Fitting a minibinder to 7-cyano-7-deazaguanine synthase

A surface that mixes charged and greasy groups poses an awkward problem: a binder has to cover the hydrocarbon while offering partners to any polar atoms it cuts off from water. This site on bacterial 7-cyano-7-deazaguanine synthase was such a surface, with acidic side chains scattered among leucines, prolines and exposed backbone.

The target sequence: MKKHDGIIVLLSGGMDSATLLWLAKREFKKVYAISFDYGQRHKVELKYAKELAKLAEVEDHFIVQVPFYTSLKGSALIDESVEVPKGEYPENEPPVTTVPMRNLIFLSIASAFADNLEVNYIGIGVHALDTPYPDCRPEFITAAEAAINAGSTFVAKKKERMHVYAPFLGMSKRDIALLGKELGVPFEKTYSCYMGTEPPCGECPTCIQREEALRGIL

The starting minibinder, 66 residues long: MKKLEKLMDKIVKRSLKRVLKYFKKNGYNLKDKETKKSIRNSFKNIMENADEKAKKEFKKYLKKVL

The predicted pose of the binder on its target:
């Protein structure tokens, strides 16, 4: 039974955002998707995001250009002079794959679409406890939601709250994989590799996490 | 339906423990107003897919811990 009217889902094309999309289709009457082209090395993910959005039969799928990131340096995901690391994520510091303020910018843009579409949910598939990215942390999500509500024309006009829907915050990658299996997520049509290669490189942190999480499923 | 609900109940229980452990490990003061708000928000997002009995039990647990 669907509990809510509408949501716009941040859809990257990876297993986590795909699982969020399938969960949202179950829980929301109207589901929109939004994806970002920010100059990422793994831009091929957008092809996978488009296919997933079609399979999920979303109301609409927006692809937004964020070109200013090409002026920045130091992240392996947008700066080809920085090597994508192999192996597991570092434990105590942000990895070199960190893109500055990425999720704040994405949530801000998505909130403008949500306002225009008159939907009060914005979905993001972060699971901070398995990765060291600061913009995936629970306290970041709370702060972003507060900022969105303080500035939202929708909130002022409708007197309803905007919600950042982040159901995976306490989940492991394996938890997300098991949920996705039960929801019928087509994991073979998802893409997670930071290198942007086809086939995926198998060596970057997200390839390793994906393989472990999908063991026995895919 | 029952299979998904059972899976979600297990995941929710694990997620609640992990979120609390995260805040404790990272040195957050659980008495701090903004920290409590973040914890409650995190659990609200996780609990959206839990049944009403689980939600009630969890709210009771949060009052005990916070």
């Amino acid at each position: 039974m669907k509990k809510h009217d509408g949501i716009i889902v941040l859809l990257s094309g990876g297993m986590d955002s795909a699982t969020l999309l399938w969960l949202a289709k179950r829980e929301f009457k109207k589901v929109y998707a939004i994806s970002f082209d920010y100059g990422q090395r793994h831009k091929v993910e957008l092809k996978y995001a488009k296919e997933l959005a079609k399979l999920a039969e979303v109301e609409d799928h927006f692809i937004v250009q964020v070109p200013f990131y090409t002026s920045l340096k130091g992240s392996a995901l947008i700066d080809e002079s920085v090597e994508v690391p192999k192996g597991e994520y570092p434990e105590n510091e942000p990895p070199v794959t960190t893109v500055p303020m990425r999720n704040l910018i994405f949530l801000s843009i998505a909130s403008a679409f949500a306002d225009n579409l008159e939907v009060n949910y914005i979905g993001i598939g972060v699971h901070a406890l398995d990765t060291p990215y600061p913009d995936c942390r629970p306290e970041f999500i709370t702060a972003a939601e507060a900022a969105i509500n303080a500035g939202s024309t929708f909130v002022a006009k409708k007197k309803e709250r905007m919600h950042v829907y982040a159901p995976f915050l306490g989940m492991s990658k394996r938890d997300i994989a098991l949920l996705g299996k039960e929801l019928g997520v087509p994991f073979e049509k998802t893409y997670s590799c930071y290198m942007g290669t086809e086939p995926p490189c198998g060596e970057c942190p997200t390839c390793i996490q994906r393989e472990e999480a999908l063991r026995g499923i895919l | 339906m029952k299979k998904l609900e059972k899976l979600m109940d297990k995941i929710v229980k694990r997620s609640l423990k992990r979120v609390l452990k995260y805040f404790k490990k990272n040195g957050y003061n659980l008495k701090d107003k903004e920290t409590k708000k973040s914890i409650r928000n995190s659990f609200k997002n996780i609990m959206e897919n839990a049944d009403e009995k689980a939600k009630k039990e969890f709210k009771k647990y949060l009052k005990k811990v916070l």

The binder met the target mainly through its first two helices. Each design was made from the best one so far, the incumbent, and compared with it. All structures and binding effects here came from computation, not experiment.

As a result of N49E, predicted affinity was neither gained nor lost. Asn49, on the binder's second helix, had hydrogen-bonded to target Tyr165. Glutamate instead lay against target Leu23 and Glu27, where like charges may have offset the new packing. The starting design remained the incumbent.

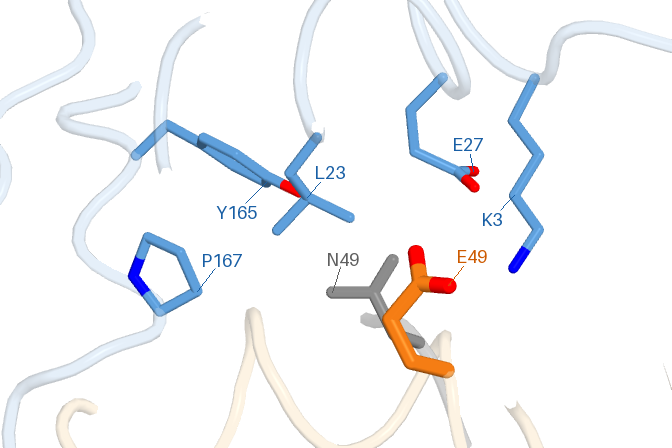
N49E, with the old side chain gray, the new one orange, and target residues including Leu23, Glu27 and Tyr165 blue. Throughout, dashed lines are the polar contacts of just the one model drawn; only those that persist from model to model count as bonds in the text.

K3N/I11N/Y22S seemed to diminish predicted affinity sharply. Along the binder's first helix, Asn3 nearly let go of target Glu182, and Asn11 lost target Met171. Ser22 kept the tyrosine's hydrogen bond to target Glu139 but no longer reached Leu129 or Arg137. Lost packing was a likely cause, though no single change could be blamed.

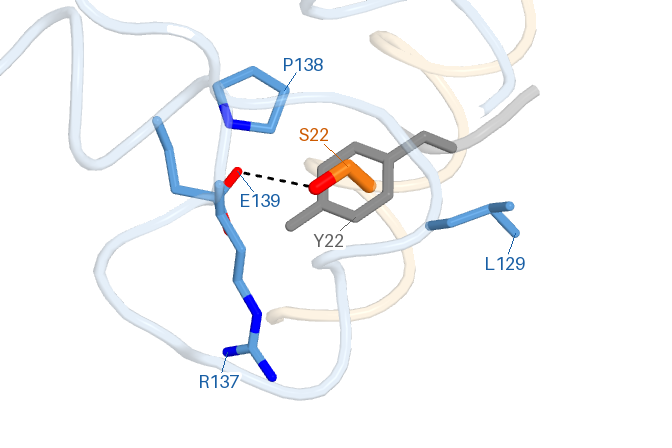
Y22S beside target Leu129, Arg137, Pro138 and Glu139.

N45Q improved modelled binding. In the second helix, Asn45 had simply rested on target Ala166. Glutamine hydrogen-bonded to the backbone of target Val164 and Ala166 and packed against Tyr165, Ala166 and Leu169, while binder Ile46 also gained contact with Leu169. One extra methylene apparently brought the amide within reach of the backbone. This design became the incumbent.

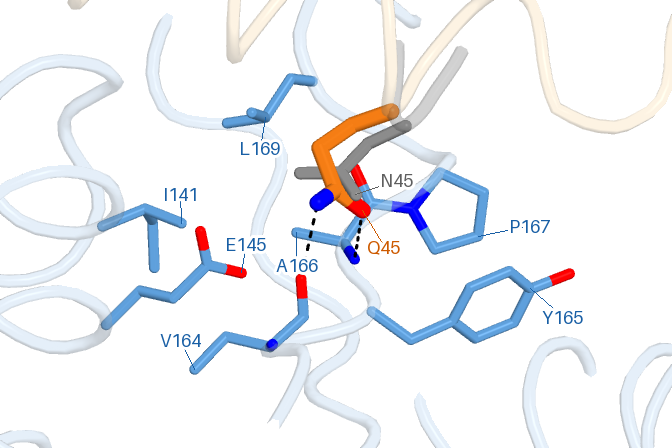
N45Q with target Val164, Tyr165, Ala166 and Leu169.

With K44R, computed affinity was essentially unchanged. Binder Lys44 had only grazed target His163, whereas arginine formed a salt bridge with target Glu145. Such a pair may barely repay the cost of shedding water, and the change was not kept.

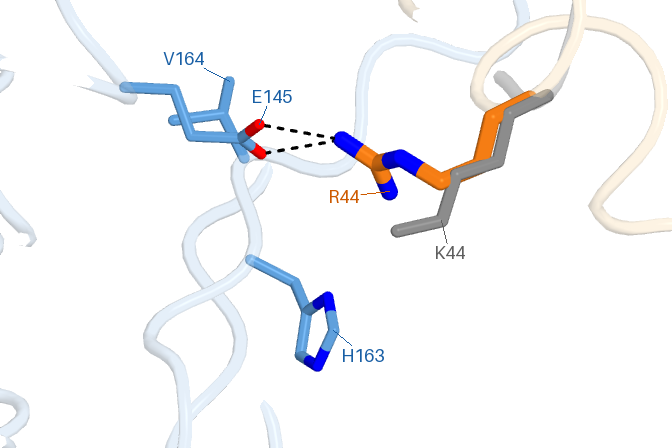
K44R near target Glu145, His163 and Val164.

L4W/S15F/E48H appeared to diminish affinity in the model. Binder Trp4 spread from target Arg26 onto nearby leucines, and Phe15 traded a hydrogen bond to the target's Gly170 backbone for contact with Leu169. His48 reached target Phe28 and Tyr121, but its backbone bond to target Lys3 disappeared. Binder Met8, Arg18 and Gln45 also lost contacts, suggesting that the added bulk disturbed the fit.

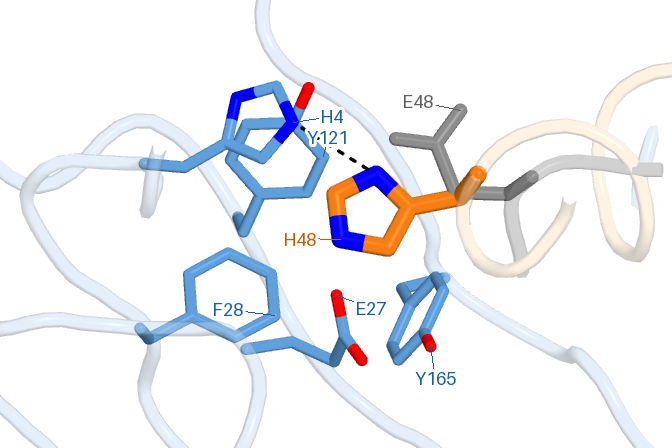
E48H among target His4, Glu27, Phe28, Tyr121 and Tyr165.

F23I greatly weakened predicted binding. Phe23, late in the first helix, had sat against target Pro138, while isoleucine found no lasting contact. Aromatic faces pair well with proline rings, and the shorter, branched side chain probably could not stand in.

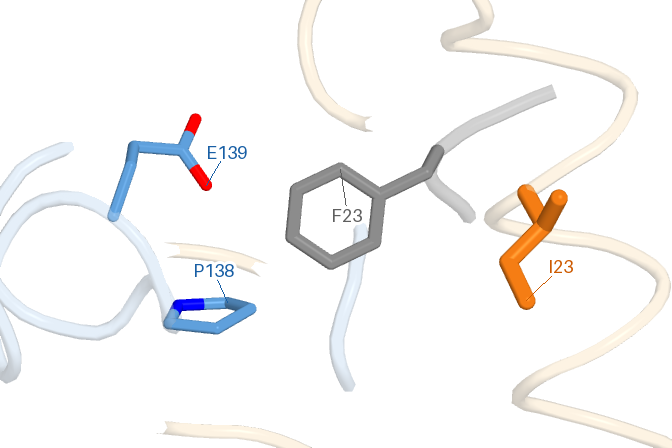
F23I beside target Pro138 and Glu139.

As a result of Y22F/I46K/E48F, much of the computed affinity was lost. Without its hydroxyl, binder residue 22 lost the hydrogen bond to target Glu139, and it also slipped off Pro138. Lys46 replaced hydrophobic contact with target Leu169 by a bond to its backbone, and Phe48 gained aromatic neighbours but gave up bonds to target Lys3 and His4. Any of these could have contributed.

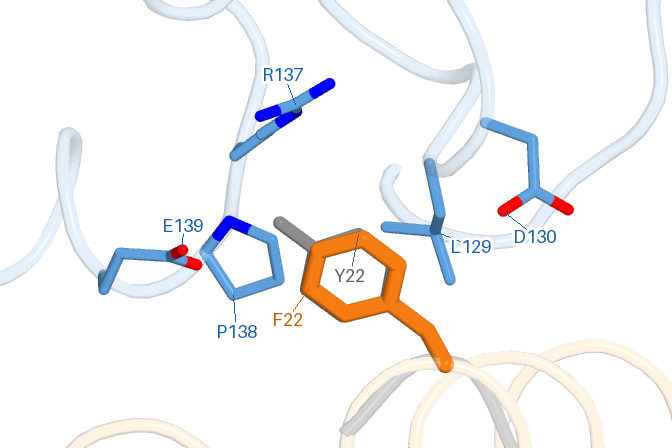
Y22F with target Leu129, Arg137, Pro138 and Glu139.

V19L/Y22R/K37I seemed to cut predicted affinity severely. Binder Leu19 settled against target Leu169 and Gly170, but Ile37 lost the lysine's contact with target Thr142. Arg22 formed a salt bridge with target Glu139, yet left Pro138 and brought its charge close to target Arg137, plausibly a poor exchange for the ring.

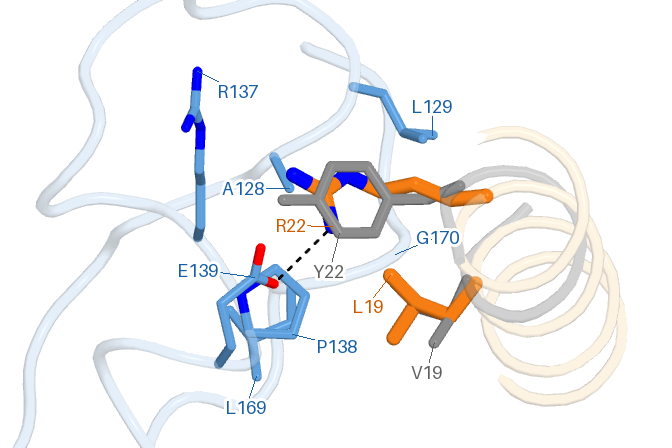
Y22R and V19L near target Arg137, Glu139, Leu169 and Gly170.

K37F had no clear effect on modelled binding. Lysine and phenylalanine both leaned on target Thr142 from the second helix, so the ring apparently added little. The incumbent stood.

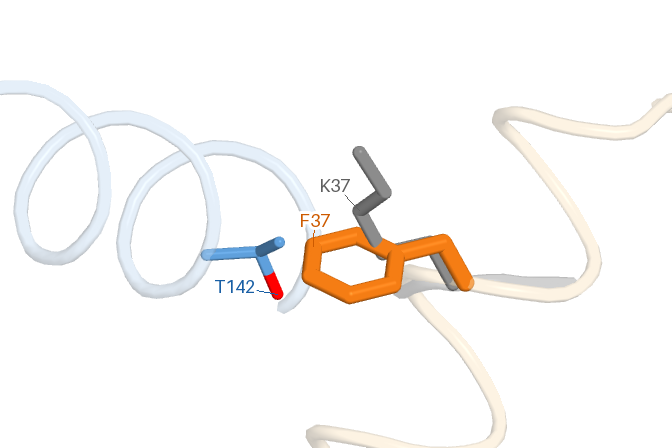
K37F beside target Thr142.

Following S38Q, expected affinity neither rose nor fell appreciably. Binder Ser38 touched target Glu139, and glutamine extended that contact to Thr142, evidently for little benefit. Serine stayed.

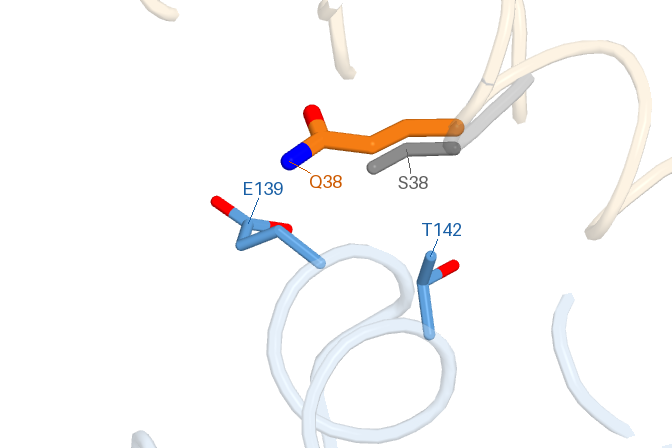
S38Q with target Glu139 and Thr142.

K3V/N41L/K44Q seemed to diminish computed affinity. Binder Val3 could not keep the lysine's salt bridge to target Glu182, and Leu41 touched target Thr142 without the asparagine's hydrogen bond. Gln44 lost an already faint contact with target His163. The missing polar pairs offered a reasonable explanation.

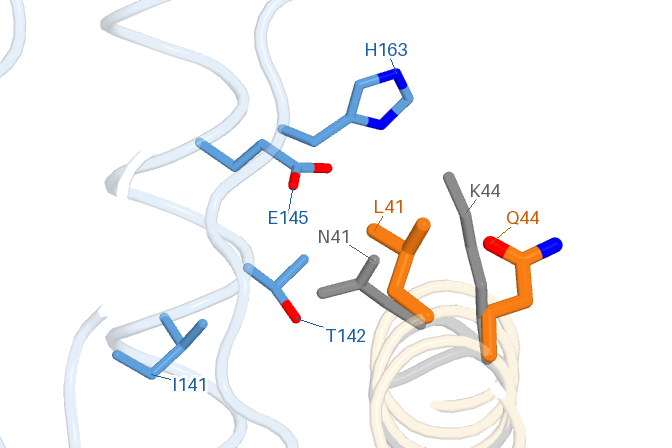
N41L and K44Q near target Ile141, Thr142, Glu145 and His163.

R18P/I46H/E48N drastically weakened predicted binding. The binder could not be placed reliably, so its new contacts were unknown. In the incumbent, Arg18 had held target Asp175 and the Gly170 backbone, Ile46 had covered target Leu169, and Glu48 had bonded to target Lys3 and His4. Proline may also have disrupted the first helix.

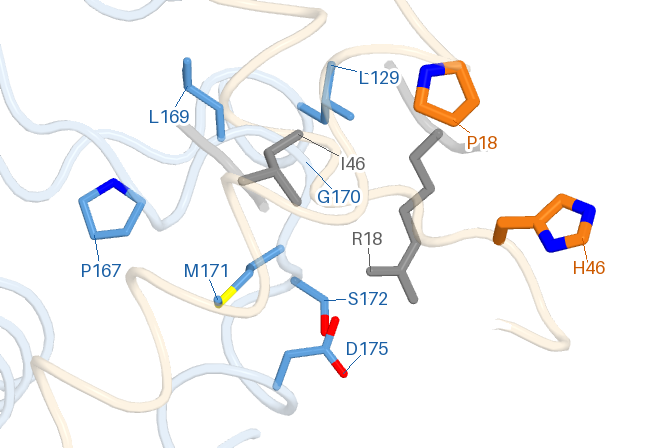
R18P and I46H laid onto the incumbent's pose, near target Leu169, Gly170 and Asp175.

With K3L/F23V/I46V, modelled affinity was largely lost. Again no trustworthy complex emerged to explain the result. The changes removed the charge that had paired with target Glu182 and the ring on target Pro138, and shortened the side chain on target Leu169. The earlier F23I result made the missing ring a natural suspect.

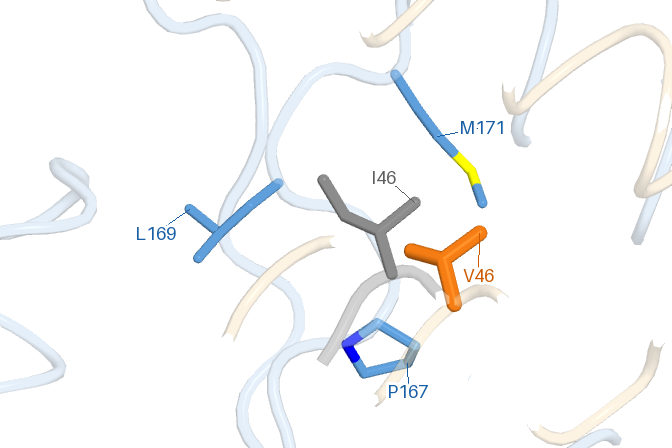
I46V near target Pro167, Leu169 and Met171.

Y22E/S38L/Q45L appeared to reduce predicted affinity steeply. Binder Glu22 retained only target Leu129, perhaps repelled by the acidic Glu139, which binder Leu38 touched just as serine had. Leu45 packed against target Ile141 and Leu169 but had no amide to bond with the target backbone.

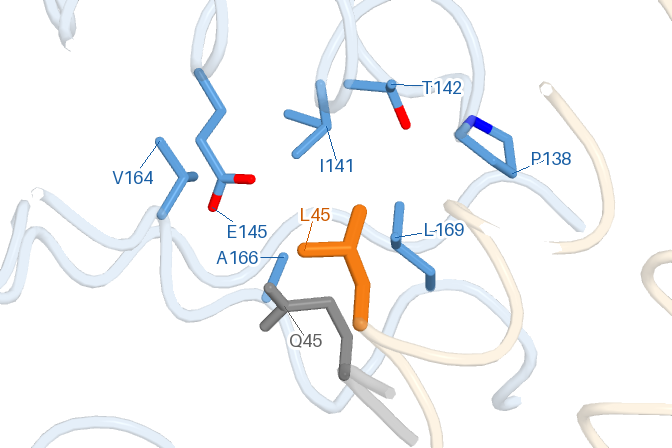
Q45L among target Ile141, Val164, Ala166 and Leu169.

S38W/K44R/N49I improved computed binding. Along the second helix, Trp38 covered target Thr142 as well as Glu139, and Arg44 paired with target Glu145 and hydrogen-bonded to His163. Ile49 gave up the bond to target Tyr165 and lay against Leu23 and Pro167, a good setting for hydrocarbon. Binder Gln45 lost its bond to target Ala166. Since K44R alone had been neutral, the gain probably needed at least one of the other changes. All three entered the new incumbent.

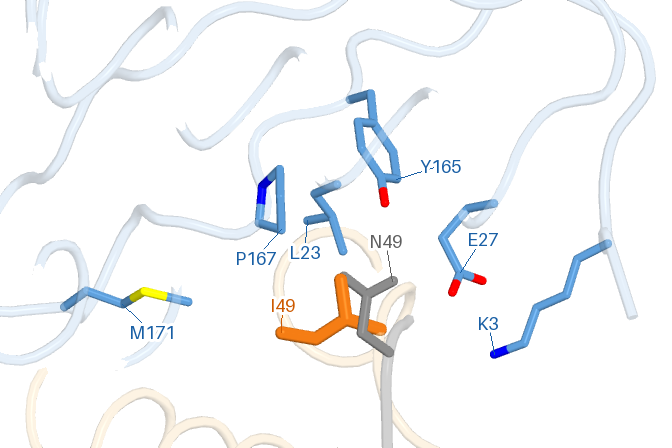
N49I with target Leu23, Tyr165 and Pro167.

As a result of K3F/S15M/R44K, predicted affinity fell a long way. Binder Phe3 still touched target Glu182 but formed no salt bridge, while Met15 reached beyond target Gly170 to Met171. Lys44 kept the bridge to target Glu145 but lost the bond to His163. Lost polar contacts or crowding at position 15 may have been responsible.

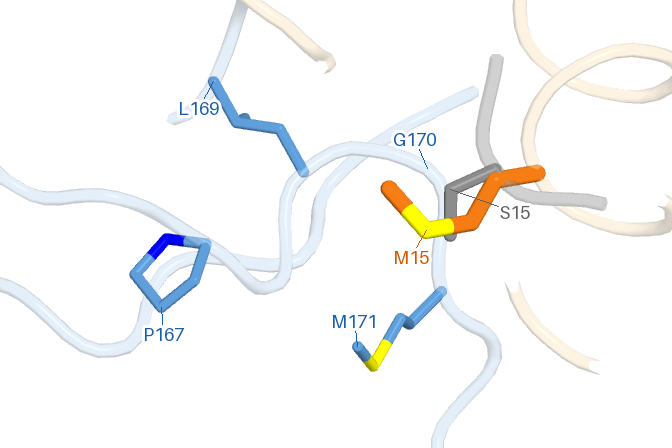
S15M beside target Leu169, Gly170 and Met171.

The best design overall carried S38W/K44R/N45Q/N49I and was predicted to bind better than the start, with a confidently modelled interface.

Its sequence: MKKLEKLMDKIVKRSLKRVLKYFKKNGYNLKDKETKKWIRNSFRQIMEIADEKAKKEFKKYLKKVL

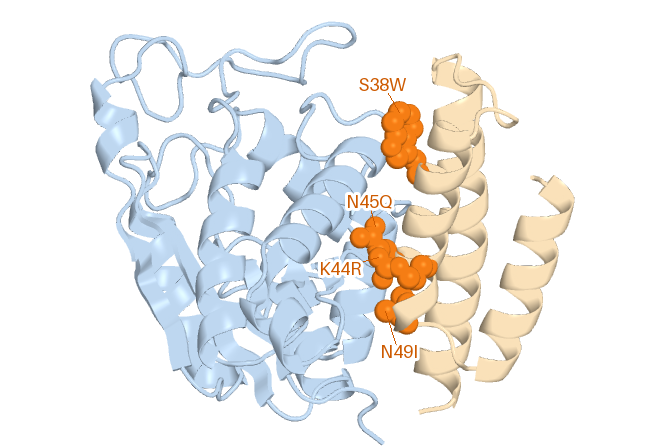
The final complex, with the target pale blue, the binder pale orange and the side chains that differ from the start as orange spheres.

On the binder's first helix, the predictions favored phenylalanine at 23 against target Pro138, and tyrosine at 22, whose ring covered the same loop while its hydroxyl reached target Glu139. Every design replacing Tyr22 fared far worse, though each carried other changes too. The better designs also kept Lys3 opposite target Glu182, Arg14 and Arg18 opposite target Asp175, a hydrophobic Ile11 on target Met171, and a small Ser15 against target Gly170.

On the second helix, the clearest preference was for glutamine at 45, long enough to hydrogen-bond to the target backbone. Evidence from grouped changes favored hydrophobic side chains at 46 and 49, tryptophan at 38, arginine at 44, and the hydrogen-bonding Asn41 and Glu48. The predictions argued against shrinking the aromatic pair, putting bulk at 15 or proline at 18, and replacing well-paired polar groups with hydrocarbon.